The target was a ketosteroid isomerase-like protein from Flavobacterium.

Target sequence: MKNKMLKGIFLSMVSILFFACQPKKEEAVALDKEQIKNEIQAIENKMAEMFNDRTVKAEEYYAEDATSFSQNKPPLVGKNAIEKSIKDDLENFPKGYQIAFVVNEIFPSSDGIQVVEVGHYRVSDSTSTALYTGNYLAVFEKRDGKYVCIRDMSASDKNKNEEAEK

Starting minibinder: SERERLERQYERKMEYLERLIEKYRDLGGDPEDLETLEEGYNLLRRAGELYVEDEDGSDAVLQILRNLANSVIDWAEEIIQEAQQ

Co-folded model of the target and the binder:
């Protein structure tokens, strides 16, 4: 025969106090999407400065295990391959050209650890005339308190009718 | 609605890319290229899922994701063509 513990009837106490004093469930401080967007924009501004100043300084942008997808060429796997490609792009970045990376939207995970950014870039000449524009996506992951890029993609704008693509 | 139309167009691109990945796999394509292609697909899928969950997401995001998907599709078609030679 199995013994079951029986509980006596008990009334407590200040159960109301317990209920009334219970803190809100531990919601992470509500994510400030605008602040995160500003953080990501600041990171992108630093990348743009590297090109505009022609000085390699963005060693912390990419994670060691990052993958970068560029239009019309094989993806670059690993930080070293990506940084080599950036150095080559920087060497070929014409004097007087300026680039800007502009965050359109971000989609942070609920804990803020991963952020998907969708944005556009604009390359202009010394007269501020737009020469090249395009889109990019970047995934940042917070590692050691800093957002680093683990994946990104880019594609130039095309003057093509979208209805023709299937 | 416009959003629904753009979502369908995005989904068609993703379905096509998925078929290209299966074709490359069936051809015995390079395992590293296959893995990288699958990562590109998963990244686009992840971004699309996050967009759909965001009630305030802009329709422009779907157009950007389609443009990016076309870039991965172009690469997939290129390596498939090379594998068929």
């Amino acid at each position: 025969m199995k013994n079951k513990m029986l509980k006596g009837i008990f009334l407590s106490m200040v159960s109301i106090l317990f209920f009334a004093c219970q803190p809100k469930k531990e919601e992470a401080v509500a994510l400030d999407k605008e602040q995160i967007k500003n953080e990501i924009q600041a990171i992108e501004n630093k990348m743009a400065e590297m090109f505009n100043d022609r000085t390699v300084k963005a060693e912390e942008y990419y994670a060691e295990d990052a993958t970068s997808f560029s239009q019309n060429k094989p993806p670059l796997v690993g930080k070293n391959a990506i940084e080599k490609s950036i150095k080559d792009d920087l060497e070929n970045f014409p004097k007087g050209y300026q680039i800007a990376f502009v965050v359109n939207e971000i989609f942070p995970s609920s804990d803020g650890i991963q952020v998907v950014e969708v944005g556009h870039y604009r390359v202009s000449d010394s007269t501020s005339t737009a020469l090249y524009t395009g889109n990019y996506l970047a995934v940042f992951e917070k590692r050691d308190g800093k957002y680093v890029c683990i994946r990104d993609m880019s594609a130039s704008d095309k003057n093509k009718n979208e209805e023709a693509e299937k | 609605s416009e959003r629904e139309r753009l979502e369908r167009q995005y989904e068609r691109k993703m379905e096509y890319l998925e078929r290209l990945i299966e074709k490359y796999r069936d051809l015995g394509g390079d395992p590293e290229d296959l893995e990288t292609l699958e990562e590109g697909y998963n990244l686009l899928r992840r971004a699309g899922e996050l967009y759909v969950e965001d009630e305030d997401g802009s329709d422009a995001v779907l157009q950007i994701l389609r443009n990016l998907a076309n870039s991965v599709i172009d690469w997939a078609e290129e390596i498939i063509q090379e594998a068929q030679q």

All structures and binding outcomes here were computed, not measured.

## Round 1

K13Y, I64E and L68W changed the binder's first and third helices. Lys13 had formed a salt bridge with target Glu165, Ile64 had touched target Val118 and Asn135, and Leu68 had rested on target Tyr136, Leu137, Met153 and Ser154.

The predicted effect was a large reduction in binding against the starting design, the initial baseline. No reliable pose emerged. Burying a charge or crowding Leu68's site might have been responsible.

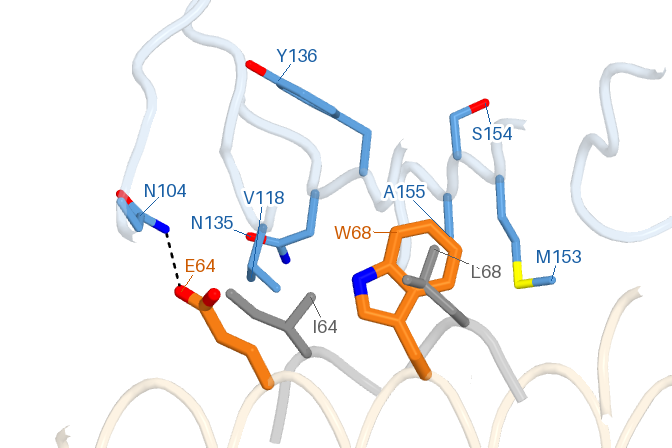
L68W and I64E near target Val118, Asn135 and Met153, with old side chains gray, new ones orange and target residues blue. Throughout, dashed lines are the polar contacts of just the one model drawn; the text goes by what most predictions agree on, which may be fewer bonds.

## Round 2

L44W, I64T and W75Y replaced side chains lying against target Met153, Val118/Asn135 and Pro74/Pro75, respectively.

Predicted affinity sank far below the baseline. With no dependable pose, the cause remained unclear, though this was another loss involving a polar replacement for Ile64.

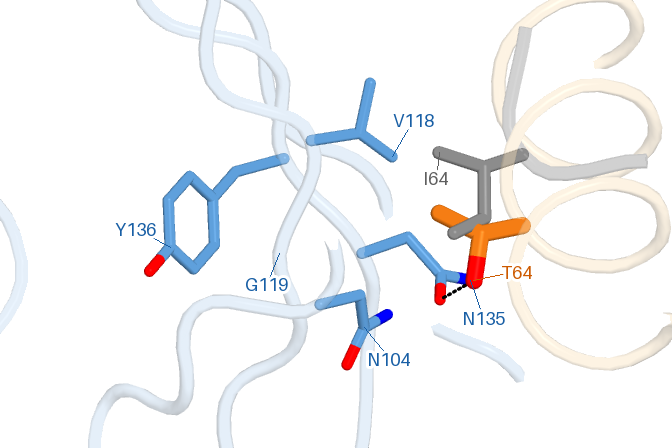
I64T beside target Asn104, Val118 and Asn135.

## Round 3

L43F and L50I altered helix 2. Leu43 had contacted target Leu137, Val139, Arg151 and Met153, while Leu50 had covered target Phe107 and Val116.

With these mutations, recognition was expected to deteriorate sharply. The binder could not be placed confidently. Both positions stayed hydrophobic, suggesting that shape mattered.

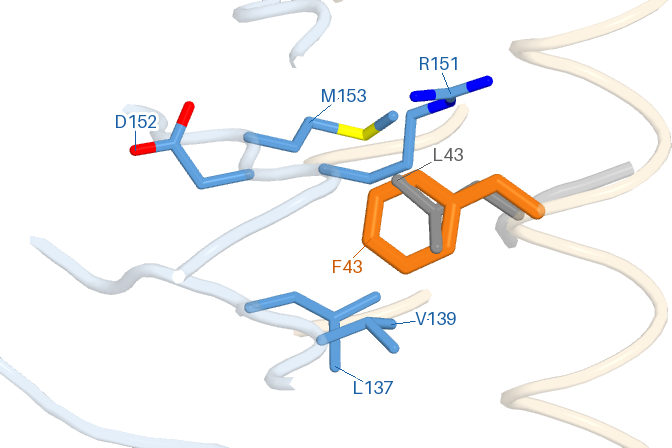
L43F among target Leu137, Val139, Arg151 and Met153.

## Round 4

S58N, V61F and L68Y changed a binder loop and helix 3. Ser58's backbone had hydrogen-bonded to target Glu105, Val61 had touched target Glu105 and Val118, and Leu68 had occupied the target's Leu137/Met153 patch.

The modelled result was much weaker binding, without a trustworthy pose. The two aromatic rings may have been too bulky against the target's sheet.

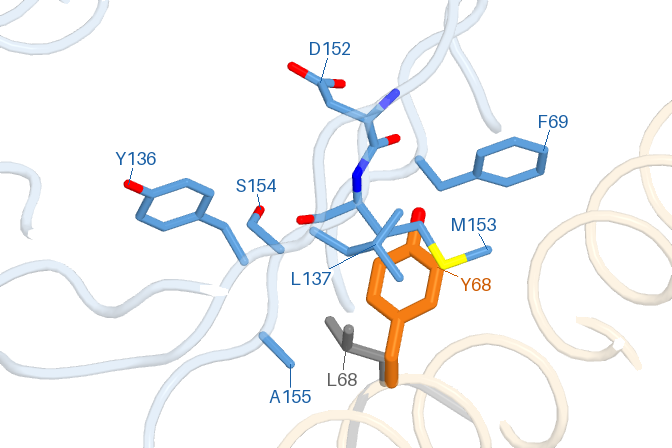
L68Y, laid onto the earlier design's pose, near target Tyr136, Leu137 and Met153.

## Round 5

V61S and N70D changed helix 3, where Val61 had sat against target Glu105 and Val118, and Asn70 had hydrogen-bonded to target Glu165.

Predicted affinity rose, and the pair joined the baseline. Ser61 hydrogen-bonded to target Asn104 and Glu105 and touched Phe107, while binder Ser58 gained another bond to Glu105. Asp70 had no lasting partner. A small hydroxyl group plausibly suited this polar spot, although neither mutation was tested alone.

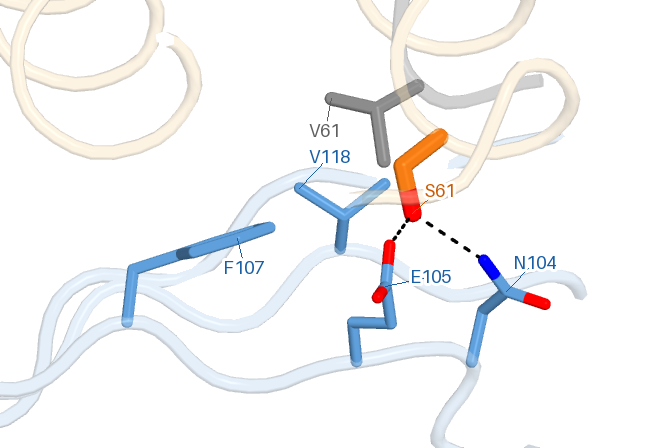
V61S with target Asn104, Glu105, Phe107 and Val118.

## Round 6

L50F, D54Q and L68E came together. Leu50 had touched target Phe107 and Val116, loop residue Asp54 had paired with target Lys33 and touched Phe107, and Leu68 had covered target Leu137 and Met153.

Recognition was predicted to deteriorate greatly. Phe50 reached more of the target, Gln54 replaced the salt bridge with a hydrogen bond, and Glu68 bonded to the backbone of target Tyr136 and Ala155. These contacts probably could not repay the lost charge pairing and the cost of burying a carboxylate.

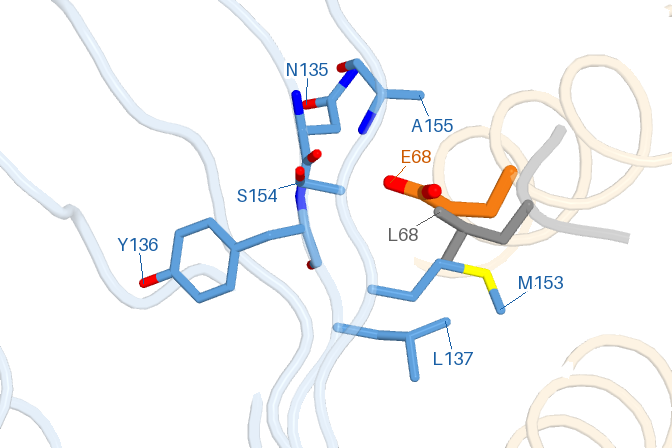
L68E near target Tyr136, Leu137, Met153 and Ala155.

## Round 7

E39T and L68Q replaced Glu39, salt-bridged to target Arg151, and Leu68, seated on the target's Leu137/Met153 patch.

Computed binding was essentially unchanged, so the baseline stayed. Thr39 leaned on Arg151, while Gln68 retained much of leucine's packing and hydrogen-bonded to target Asn135 and Ser154. Position 68 apparently tolerated a polar side chain that was neutral and roughly leucine-sized.

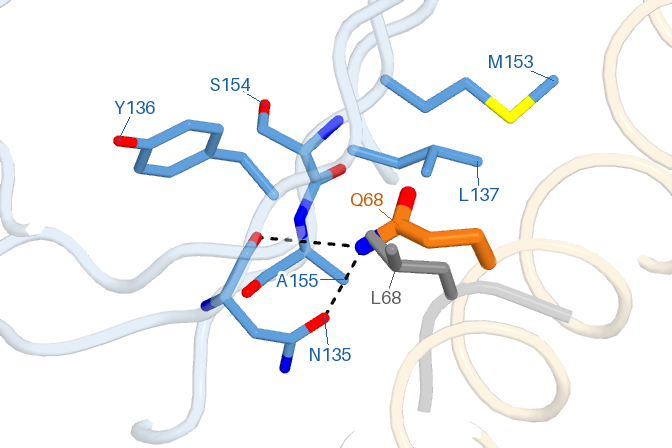
L68Q with target Asn135, Leu137, Met153 and Ser154.

## Round 8

L43F was paired with G57A. Leu43 had nestled among target Leu137, Val139, Arg151 and Met153, and loop residue Gly57 had only grazed target Glu105 and Phe107.

Predicted affinity fell far below the baseline. Phe43 additionally reached target Phe69 and Asp152, and Ala57 touched Phe107, but binder Asn67 lost its bond to target Asn135. Both L43F variants had fared badly, suggesting that the ring was too large.

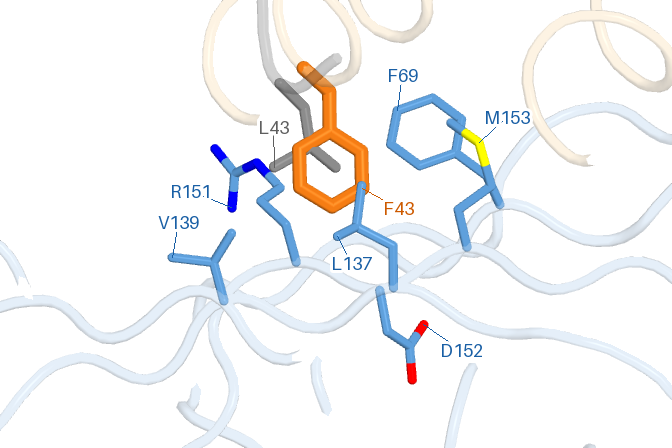
L43F beside target Phe69, Arg151, Asp152 and Met153.

## Round 9

G57W and S61F replaced Gly57, which had skimmed target Glu105 and Phe107, and Ser61, hydrogen-bonded to target Asn104 and Glu105.

Recognition was expected to deteriorate. Both rings met target Val118, but the pose shifted, Ser61's bonds vanished, and the binder's Tyr51 and Asp54 lost target Phe107. Asp54's salt bridge also broke. The added bulk probably displaced this end of the binder.

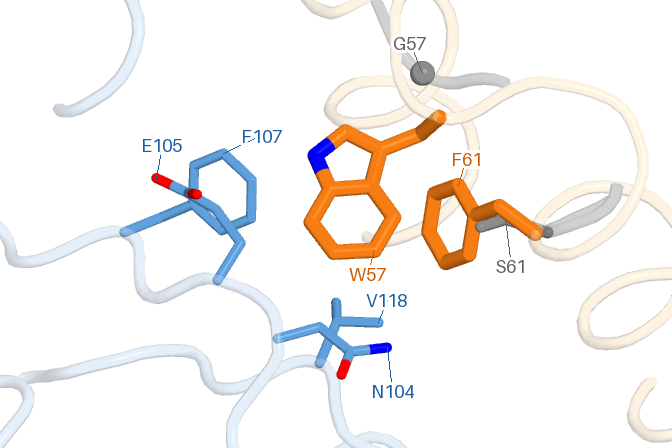
S61F and G57W near target Asn104, Glu105, Phe107 and Val118.

## Round 10

T36M and S61W changed Thr36, which had touched target Phe69 and Pro75, and Ser61, the partner of target Asn104 and Glu105.

The predicted effect was reduced binding. Met36 kept only Pro75. Trp61 lay on target Phe107 and Val118, but both binder positions 58 and 61 lost their bonds to Glu105. Hydrophobic contact seemed a poor substitute for that polar network.

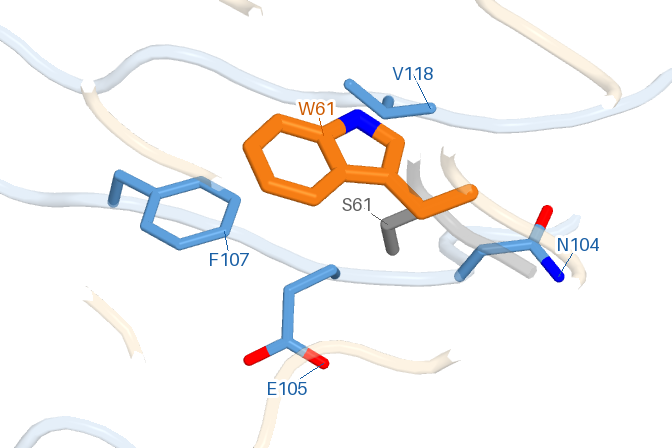
S61W with target Glu105, Phe107 and Val118.

## Round 11

L43I and L44N changed neighbors on helix 2. Both leucines had touched target Met153, with Leu43 also reaching Leu137, Val139 and Arg151.

Predicted affinity climbed far above the baseline, and both mutations were kept. Ile43 retained Arg151 and Met153, and Asn44 still touched Met153. The binder's Ala47 and Val72 gained target Val116 and Phe69, respectively. The helices may have seated better, though the contacts did not explain so large a gain or single out either mutation.

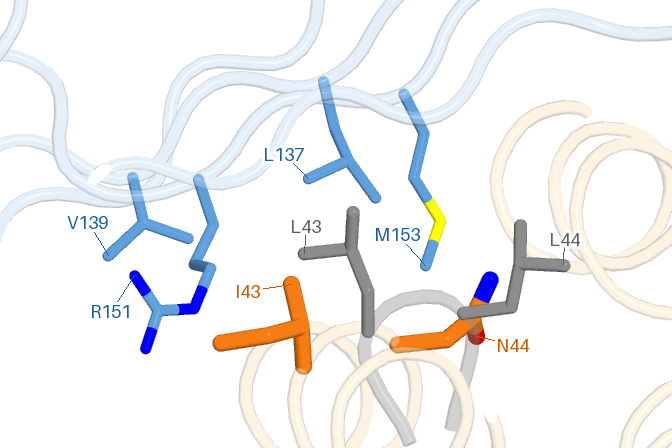
L43I and L44N near target Leu137, Val139, Arg151 and Met153.

## Round 12

Y51K and E53L altered the end of helix 2. Tyr51 had rested on target Phe107, while Glu53 had no persistent target contact.

Modelled recognition deteriorated. Lys51 still touched Phe107 and formed a salt bridge with target Glu105, and Leu53 found no partner. Binder Arg46 lost its bond to target Gln114. An exposed salt bridge perhaps offered less than aromatic packing.

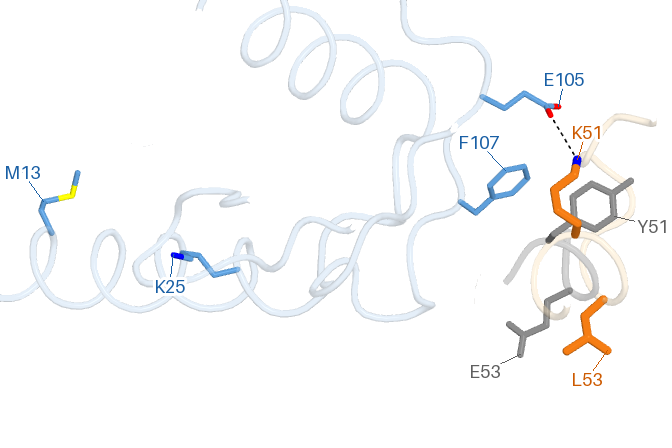
Y51K and E53L with target Glu105 and Phe107.

## Round 13

T36V, E39I and S71N surrounded target Phe69. Thr36 had touched it and target Pro75, Glu39 had paired with target Arg151, and Ser71 had contacted target Phe69, Ser70 and Gln71.

Computed binding improved, and all three entered the baseline. Val36 added target Val77, Ile39 packed against target Thr67, Phe69 and Arg151, and Asn71 hydrogen-bonded to the backbone of target Phe69 and Ser154. Together, broader hydrophobic cover and backbone bonds probably outweighed the lost salt bridge.

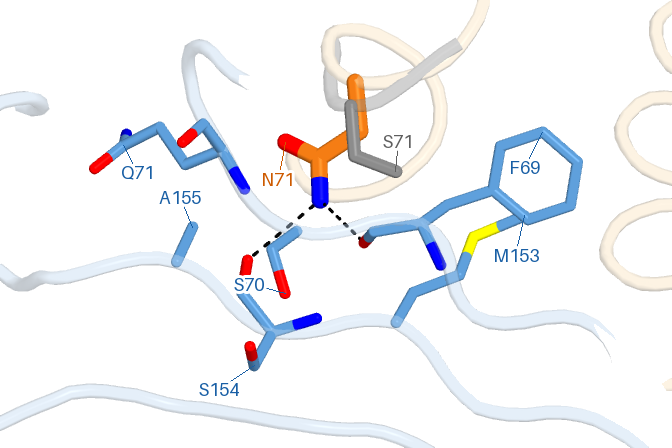
S71N with target Phe69, Ser70, Gln71 and Ser154.

## Round 14

S58P and D70K replaced Ser58, bonded to target Glu105 through both backbone and side chain, and Asp70, which lacked a steady partner.

Predicted affinity dropped below the baseline. Neither new residue held onto the target. Proline has no backbone NH or hydroxyl to donate, a likely cause of the decline.

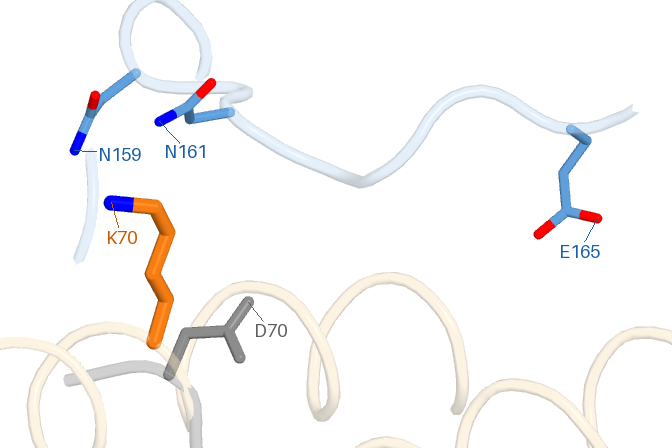
D70K with target Asn159, Asn161 and Glu165.

## Round 15

R46A and S61V replaced Arg46, hydrogen-bonded to target Gln114, and Ser61, which had bonded to target Glu105 and touched Phe107 and Val118.

Recognition was predicted to weaken. Ala46 made no stable contact, Val61 only brushed Glu105 and Val118, and binder Tyr51 lost Phe107. Either missing hydrogen bond could have contributed.

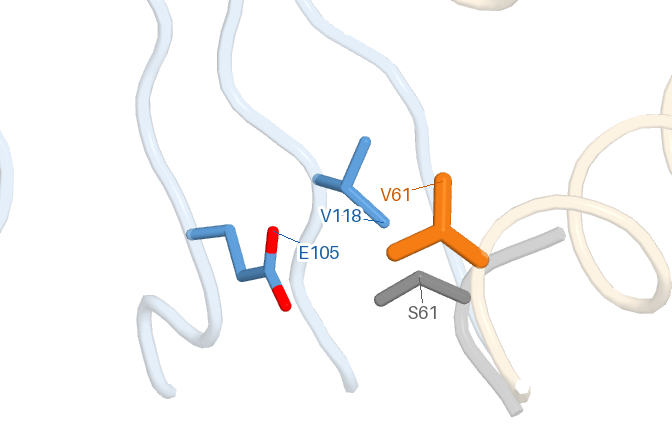
S61V near target Glu105 and Val118, with the old binder laid onto the new pose.

## What the predictions favored

The best design came from round 13 and carried T36V, E39I, L43I, L44N, V61S, N70D and S71N. Its interface was confidently modelled, and its predicted binding far exceeded the starting design's.

Final sequence: SERERLERQYERKMEYLERLIEKYRDLGGDPEDLEVLEIGYNINRRAGELYVEDEDGSDASLQILRNLADNVIDWAEEIIQEAQQ

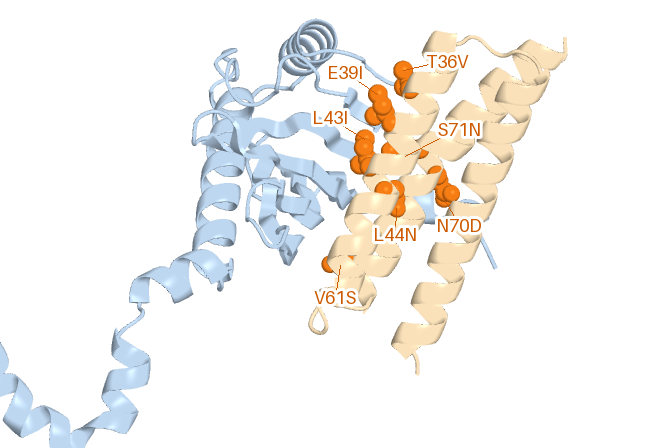
The final complex, with the target pale blue, the binder pale orange and changed side chains as orange spheres.

Although mutations were always tested in groups, the predictions favored compact, branched hydrophobic residues at binder positions 36, 39 and 43, around target Phe69, Arg151 and Met153. Leu68 suited the target's Leu137/Met153 patch, with glutamine apparently tolerated. The best design also kept Leu50 and Tyr51 on target Phe107, Ile64 on target Val118, and Trp75 on target Pro74 and Pro75.

The favored polar anchors were Ser58 and Ser61 for target Glu105, Asp54 for target Lys33, Arg46 for target Gln114, and Asn71 for the target's backbone. The predictions argued against aromatic rings at binder positions 43, 61 and 68, acidic residues at 64 and 68, and proline at 58.